Side-chain substitutions in a nanobody against dephospho-CoA kinase

A phenylalanine on one of the target's helices offers an aromatic ring at a site otherwise made largely of aliphatic and polar side chains. The target is dephospho-CoA kinase from Bombilactobacillus, the enzyme that completes coenzyme A synthesis, and the binder is a 121-residue nanobody.

Target sequence: MRKAIGITGGIATGKSTVTKILQQQGFTIVDADHIARMVVLPQTEGWQKIVNCFGTRILQEDGQLNRPYLGQIVFNNPHYLDQLNQILQPLIRQRLTDLIKKVSDNGVPVFFEIPLLFEQHYQQLLDQIILVYAAPSVQLQRLQTRNHLTLAAAQQRIASQMSLSQKSRWADFIIDNNGDLHYLQKQIDQMLELLI

Starting nanobody: QVQLVESGGGVVQPGRSLRLSCAASGFTLSRFTTGWYRQAPGKQRELVARIGRYNGATNYADSVKGRFTISRDNSKNTMYLQMNSLKPEDTAVYYCAAGVKTPLLDSITYWGQGTQVTVSS

Here is the predicted structure of the unmutated complex.
Amino acid sequence: MRKAIGITGGIATGKSTVTKILQQQGFTIVDADHIARMVVLPQTEGWQKIVNCFGTRILQEDGQLNRPYLGQIVFNNPHYLDQLNQILQPLIRQRLTDLIKKVSDNGVPVFFEIPLLFEQHYQQLLDQIILVYAAPSVQLQRLQTRNHLTLAAAQQRIASQMSLSQKSRWADFIIDNNGDLHYLQKQIDQMLELLI
Amino acid sequence: QVQLVESGGGVVQPGRSLRLSCAASGFTLSRFTTGWYRQAPGKQRELVARIGRYNGATNYADSVKGRFTISRDNSKNTMYLQMNSLKPEDTAVYYCAAGVKTPLLDSITYWGQGTQVTVSS
Repeated sequence: MRKAIGITGGIATGKSTVTKILQQQGFTIVDADHIARMVVLPQTEGWQKIVNCFGTRILQEDGQLNRPYLGQIVFNNPHYLDQLNQILQPLIRQRLTDLIKKVSDNGVPVFFEIPLLFEQHYQQLLDQIILVYAAPSVQLQRLQTRNHLTLAAAQQRIASQMSLSQKSRWADFIIDNNGDLHYLQKQIDQMLELLI
Repeated sequence: QVQLVESGGGVVQPGRSLRLSCAASGFTLSRFTTGWYRQAPGKQRELVARIGRYNGATNYADSVKGRFTISRDNSKNTMYLQMNSLKPEDTAVYYCAAGVKTPLLDSITYWGQGTQVTVSS
């Protein structure tokens, strides 16, 4: 039986801590942020589309995208940010879809860490969905203290994604990351018992 | 040519109403999460109300719930904030904002210039 399991959450909910624990236990994690970097490697379709849109000025000497400079171009121009997003999201989706189809039918779970899982409608591609949850107040505290964001900047980052309350109604499992690492480990162990 | 422009601010007496508008030009507002923020004298800029791009859900700061209503007219590419029962503590510069999470880049927020709302007798 194929087990393609999605992991999502929100900004500052601690998804990376969960995926690190799963990796240490020997599970395969496919990281959508890594996929995003792969689809824009030199000479790929994504790379070519971005170069066509923004010009060769966004390239480093080795042919890779100059991500800081691309960021500067879109900084004052939401039209370019929208164009970039329209190029990237379909390419990421296609690559993730291909990887999900390759999950073997042996009952061993493969986890797909997808930050925008619900926002980009990955639900139907996956067998089960895990939400890494933190209360909005915990998200705000973490963003302000750990990332040194102002209140408004932290609020806007949280707002740029669907609310965790909406996601919790759609997820199959919720891992509560409001507590310490011991509590988090207990949540992960309980989740694994239900999946296996 | 690419911008967010607020309008509708002014000076009003307590208990009255104002309607703020945020018109977007050069990009499609509904492709972004948008909201109203305010900055009172001596305070940080803070969220007042937002409307999500993914499911249209609205959220409000506790201090404005029941009094303020955010809405969006996609045909006019414009977002609104209806402010009823205004209080002196609502006095602030009000900003509209737009943002969306995009792969590869840090989050970017686009801000309007702001419109002053003053509530005093």

That phenylalanine is target Phe75. Numbering runs sequentially along each chain and follows no antibody scheme. All structures and outcomes here are computed, not measured. Each design is made from, and compared with, the reference, meaning the best design so far, which at first is the starting nanobody.

1. What does L104Q do in the binder's CDR3 loop? Prediction: The design ranks lower than the reference. Binder Leu104 lies against target Ala36, Arg37, Val40 and Leu88, and its backbone hydrogen-bonds to target Arg67. The variant cannot be placed reliably, so the glutamine's contacts are unknown, but a polar amide probably suits this mostly nonpolar patch less well.

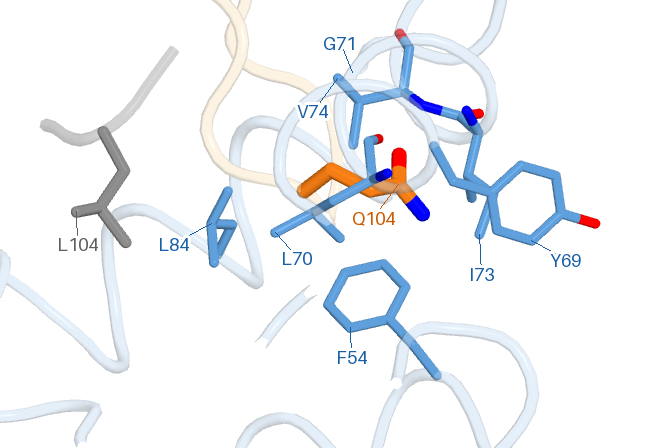
L104Q laid onto the reference pose, with the old side chain gray, the new one orange and target residues, including Leu70, Val74 and Leu84, blue. In every panel, a dashed line is a polar contact in that particular model; a bond that most other predictions lack is treated as absent in the text.

2. How does the neighboring substitution L105K fare? Prediction: It is expected to give a much weaker binder. Binder Leu105 rests on target Gly71 and Leu84, both in helices, while the lysine variant has no dependable pose. Covering this surface with a charged group would likely strip water from the charge and offer little in return.

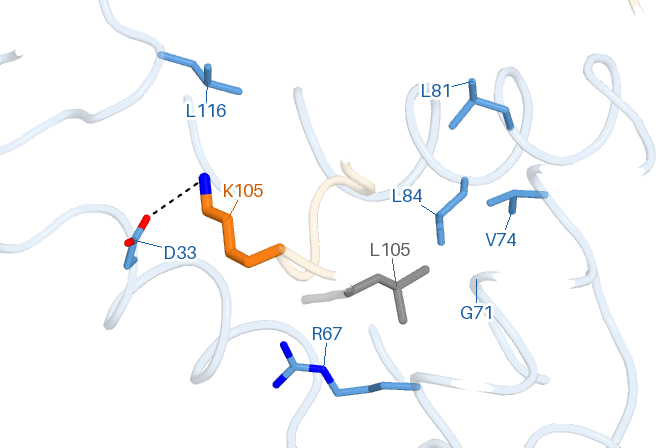
L105K, shown with target residues including Arg67, Gly71, Val74 and Leu84.

3. What follows from T109L, further along CDR3? Prediction: A large predicted loss. Binder Thr109 sits against target Gln156, and no trustworthy arrangement emerges with leucine. Leucine is longer and has no hydroxyl, so a compact, polar side chain may be the better neighbor for this glutamine.

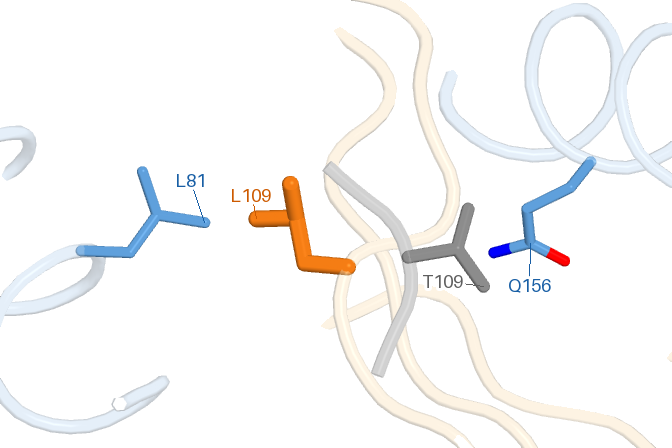
T109L overlaid on the reference pose, with target Leu81 and Gln156.

4. How does L104N compare with the reference? Prediction: It is disfavored by the calculation. Where the asparagine would sit is uncertain, but it is shorter and more polar than the leucine that reaches target Val40 and Leu88. Together with L104Q, this suggests that an amide of either length is a poor replacement for hydrocarbon here.

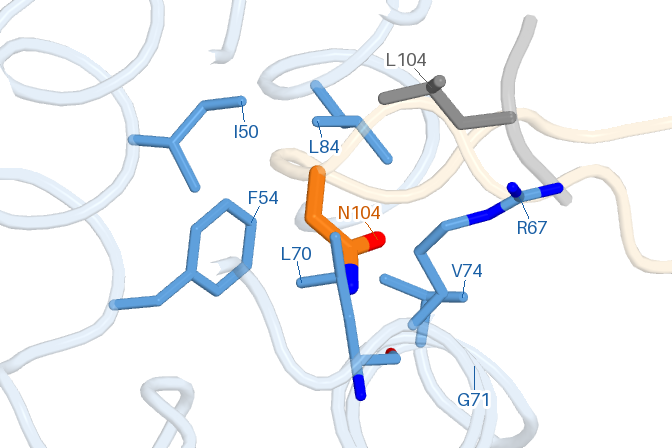
L104N superimposed on the reference pose, with target residues including Arg67, Leu70 and Val74.

5. What is the effect of R31S in CDR1? Prediction: The design is predicted to bind worse. Binder Arg31 forms a salt bridge with target Asp82 and a hydrogen bond to target Gln86. Serine is uncharged and much shorter, and the variant's placement is unresolved. Giving up these interactions with nothing added elsewhere is a plausible cause.

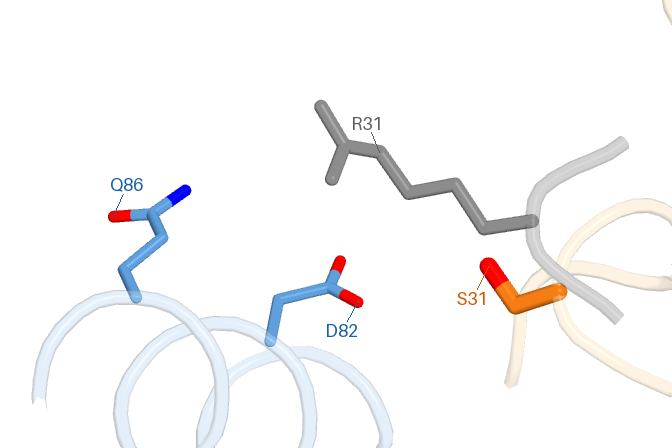
R31S, shown with target Asp82 and Gln86.

6. What happens with A98V, at the base of CDR3? Prediction: It ranks lower. Binder Ala98 only grazes target Gln156, and the valine variant yields no reliable complex, so the contacts do not explain the result. The branched side chain might crowd the base of the loop.

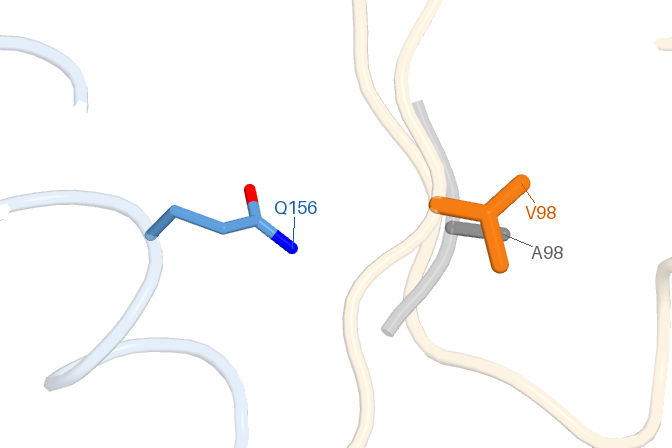
A98V, shown with target Gln156.

7. Does N55Y in CDR2 alter the ranking? Prediction: The design ranks about the same, and the reference stays. Binder Asn55 touches target Met162, a loop residue. Tyrosine keeps that contact and extends to target His121 and Trp170. Touching more of the target does not in itself bring a predicted gain.

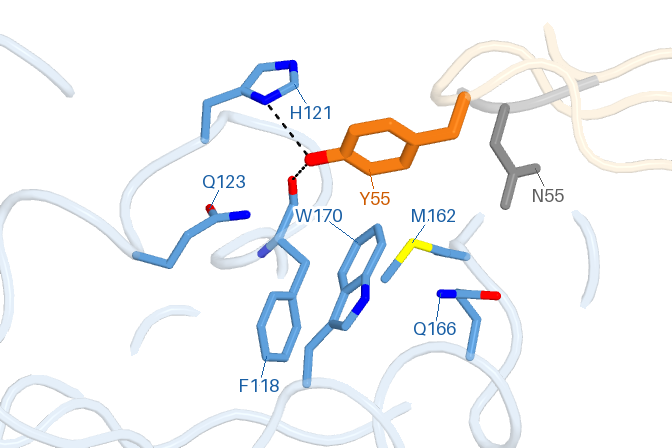
N55Y, shown with target residues including His121, Met162 and Trp170.

8. What do T33V in CDR1 and P103L in CDR3 do together? Prediction: The pair is strongly disfavored by the calculation. Binder Thr33 contacts target Ala159 and hydrogen-bonds to its backbone, while binder Pro103 lies against target Leu88, Gln89 and Ile92. The new contacts cannot be assigned with confidence. Valine removes a hydroxyl and leucine removes a ring that restrains the loop, and either change or both could be responsible.

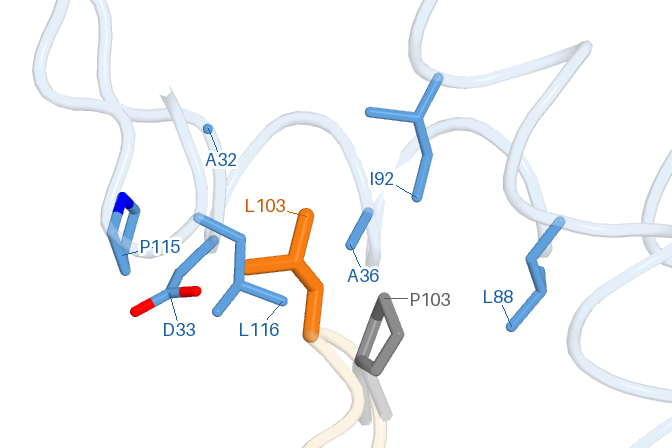
P103L, shown with target residues including Leu88, Ile92 and Leu116.

9. Where does F32I, in CDR1, rank? Prediction: Far lower than the reference. The ring of binder Phe32 leans on target Pro78 and Asp82, whereas the isoleucine variant finds no convincing fit. Aromatic faces often stack well against proline, and a branched aliphatic side chain probably cannot reproduce that flat contact.

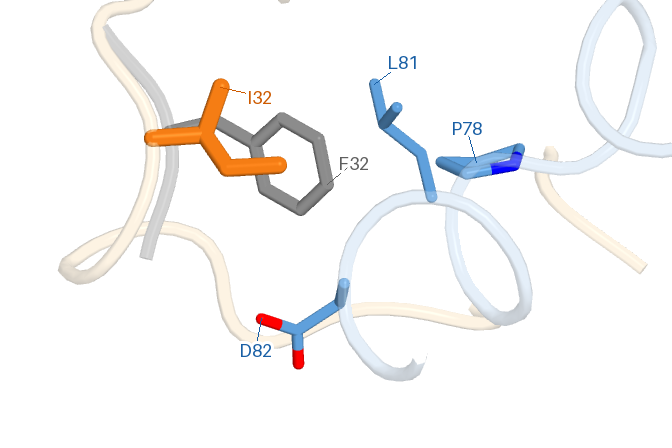
F32I laid onto the reference pose, with target Pro78, Leu81 and Asp82.

10. What does L104W bring to CDR3? Prediction: The design is expected to be a weaker binder. Tryptophan is hydrophobic, but it is much bulkier than the leucine lodged by target Ala36, Val40 and Leu88, and its position is uncertain. With both amides also disfavored, this patch seems to select for size and shape as well as nonpolar character.

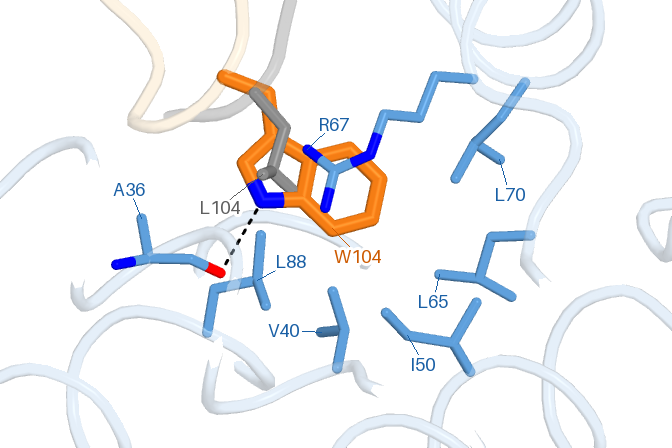
L104W, shown with target residues including Ala36, Val40, Arg67 and Leu88.

11. How does Y110V, at the end of CDR3, turn out? Prediction: A predicted loss. Binder Tyr110 hydrogen-bonds to the backbone of target Val74 and spreads over target Asn76, Asn77, Pro78 and Leu81. The variant has no well-defined pose, but valine presumably lacks the reach to cover this stretch, and its side chain cannot form hydrogen bonds.

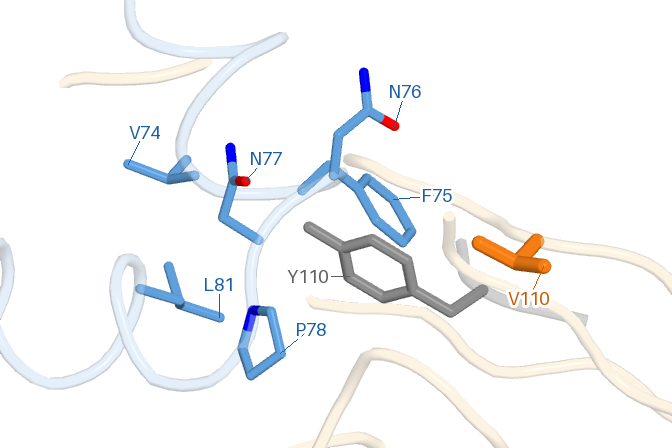
Y110V, shown with target residues including Val74, Phe75, Pro78 and Leu81.

12. What comes of F32P in CDR1? Prediction: The design is predicted to bind much worse. As with isoleucine, the aromatic ring that meets target Pro78 and Asp82 is gone, and no reliable placement results. Proline may also distort the loop, but the missing ring is what the two variants share.

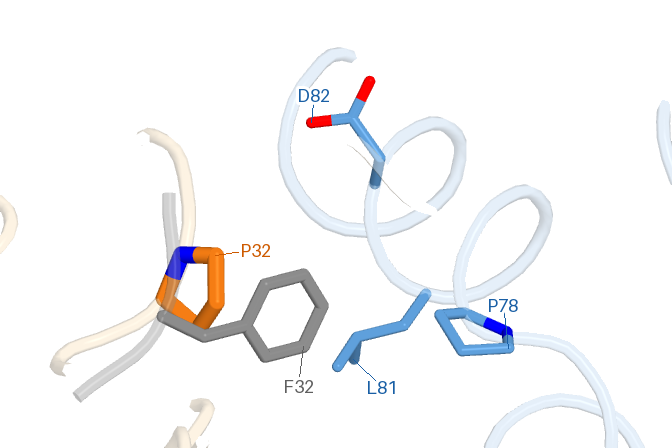
F32P, shown with target Pro78, Leu81 and Asp82.

13. What does G52N do in CDR2? Prediction: The design ranks higher and becomes the reference. Binder Gly52 has no consistent contact with the target, whereas Asn52 hydrogen-bonds to the backbone of target Ala159 and Gln161, where a helix gives way to a loop. Backbone groups at helix ends often lack partners, which may be why an amide suits the spot. Elsewhere, binder Leu105 gains contact with target Val74, and binder Tyr110 loses its hydrogen bond to that residue.

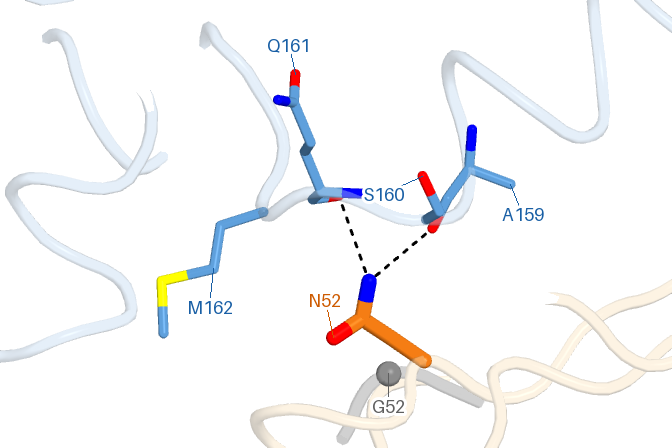
G52N, shown with target Ala159, Ser160, Gln161 and Met162.

14. With G52N carried forward, how does I108M in CDR3 fare? Prediction: It is expected to give a far weaker binder. In the reference, binder Ile108 presses against target Phe75, but the methionine variant cannot be positioned with confidence. Both side chains are nonpolar, so the stiffer, branched shape of isoleucine is probably what matters beside the ring.

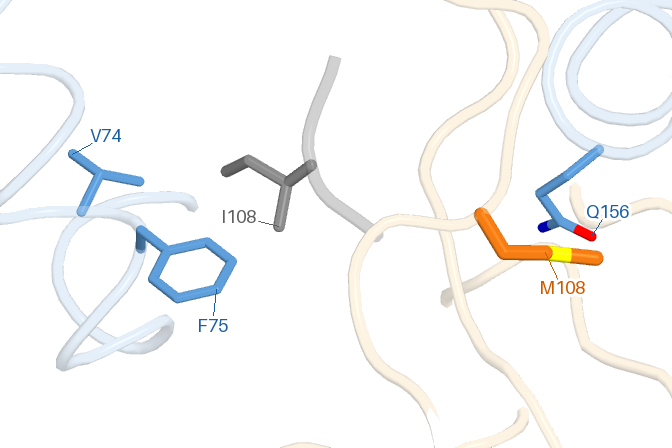
I108M overlaid on the reference pose, with target Val74, Phe75 and Gln156.

15. What is the effect of N55D in CDR2? Prediction: It is favored by the calculation and joins G52N in the reference. Binder Asn55, which at this stage hydrogen-bonds to target Gln166, gives way to an aspartate resting on target Met162. Binder Val2, Phe27 and Phe32 gain contacts with target Asn77, His79 and Pro78, respectively. Binder Leu105 loses target Val74, and binder Tyr110 loses its packing and hydrogen bond with target Phe75. No salt bridge appears for the new charge, and these mixed shifts do not clearly explain the result.

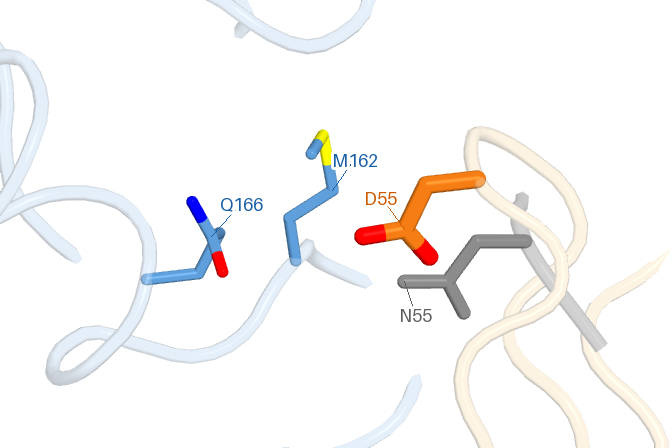
N55D, shown with target Met162 and Gln166.

16. What do R31A in CDR1 and G99F in CDR3 do together? Prediction: The design is predicted to bind better, and both substitutions enter the reference. Binder Ala31 gives up the salt bridge to target Asp82 and makes no lasting contact. Where binder Gly99 only brushes target Gln156, Phe99 lies across Gln156, Arg157 and Ser160. Binder Gln44, Arg50 and Asn52 gain hydrogen bonds to the backbone of target Leu151, Ala159 and Ser160, respectively, while the contacts just gained by binder Val2, Phe27 and Phe32 disappear. The ring's cover of the helix may outweigh the lost salt bridge, but neither substitution is tested alone, so the credit belongs to the pair.

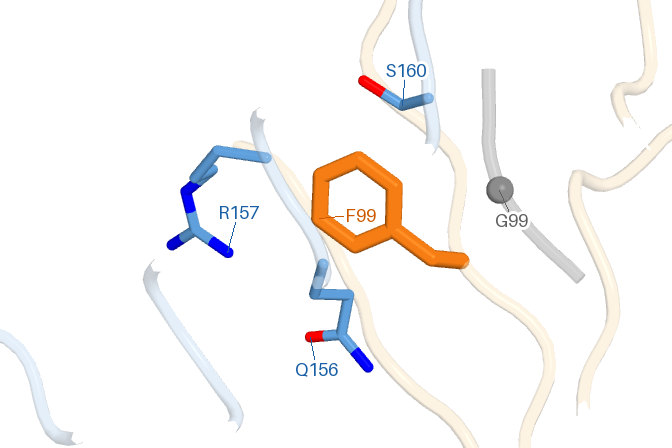
G99F, shown with target Gln156, Arg157 and Ser160.

17. What follows from T33Q in CDR1? Prediction: A large predicted loss, so threonine stays. Binder Thr33 now sits against target Ser160, and glutamine keeps that contact while adding a hydrogen bond to the serine's backbone. Binder Thr102 also reaches target Phe75, but binder Asn52 loses its hydrogen bonds to target Ala159 and Ser160. The longer side chain appears to compete with Asn52 for the same stretch of backbone.

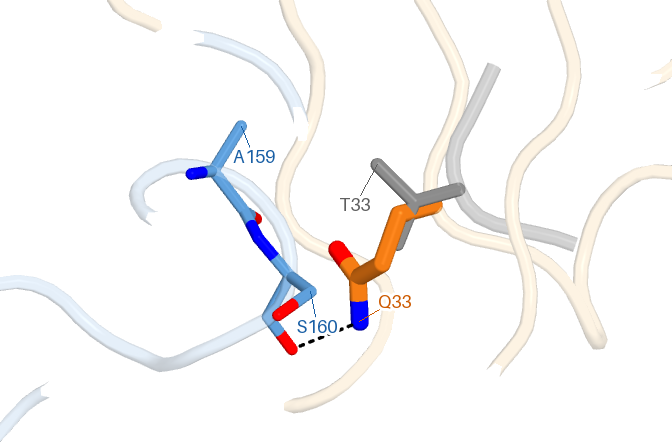
T33Q, shown with target Ala159 and Ser160.

18. How does S107D in CDR3 compare with the reference? Prediction: It is expected to make a stronger binder, and it is kept. Binder Ser107 hydrogen-bonds to target Arg157, yet Asp107 makes only glancing contact with it. Binder Pro103 meanwhile gains contact with target Leu84 and Leu88 and leaves Ile92. Longer-range attraction to the arginine or a reseated loop could contribute, but no salt bridge is seen and the contacts leave the cause open.

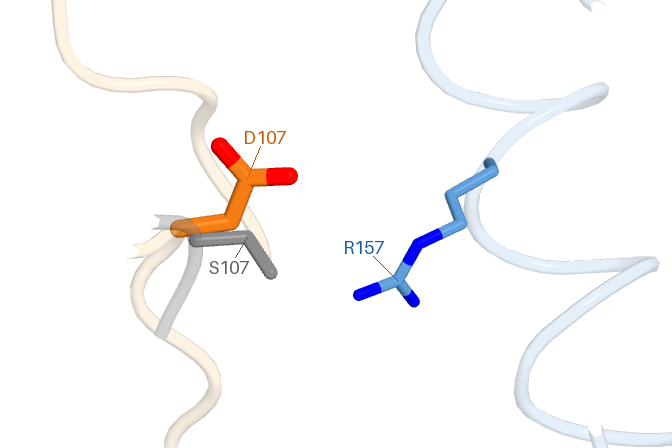
S107D, shown with target Arg157.

Design 18 is the best overall. It carries R31A, G52N, N55D, G99F and S107D, ranks far higher than the starting nanobody, and has a confidently predicted interface.

Final nanobody: QVQLVESGGGVVQPGRSLRLSCAASGFTLSAFTTGWYRQAPGKQRELVARINRYDGATNYADSVKGRFTISRDNSKNTMYLQMNSLKPEDTAVYYCAAFVKTPLLDDITYWGQGTQVTVSS

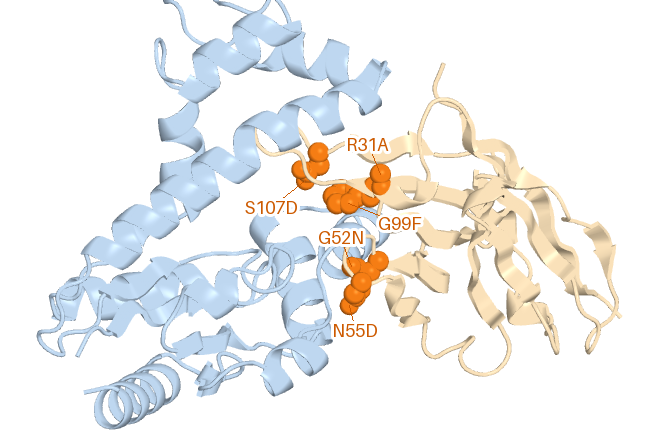
The whole final complex, with the target pale blue, the binder pale orange and the side chains that differ from the start as orange spheres.

What does this target want from a binder? The predictions favor a CDR3 that fits nonpolar side chains of the appropriate shape against the target's helices. Binder Leu104 meets target Val40 and Leu88, with Pro103 alongside, and binder Leu105 covers target Leu70, Gly71, Val74 and Leu84. Around target Phe75, they favor the binder's branched Ile108 and aromatic Tyr110. Binder Phe32 is preferred to both replacements tried, although it has no steady target contact in the final model and may partly serve to support the loops.

Along target Gln156 to Met162, the predictions favor compact polar side chains on the binder: threonine at 33 and 109, asparagine at 52 to pair with the target's backbone, and aspartate at 55 and 107. Binder Phe99 is favored over this helix in combination with Ala31. The binder's framework contributes too, with Tyr37, Gln44, Arg45 and Leu47 meeting the target between Leu151 and Gln156.

The calculation disfavors amides or a bulky ring at binder position 104, lysine at 105, methionine at 108, and valine at 98 or 110. It also disfavors trading Arg31 for serine with no other change, and replacing the threonines with longer side chains, leucine at 109 or glutamine at 33. As T33Q suggests, a new hydrogen bond needs to be weighed against those its neighbors lose.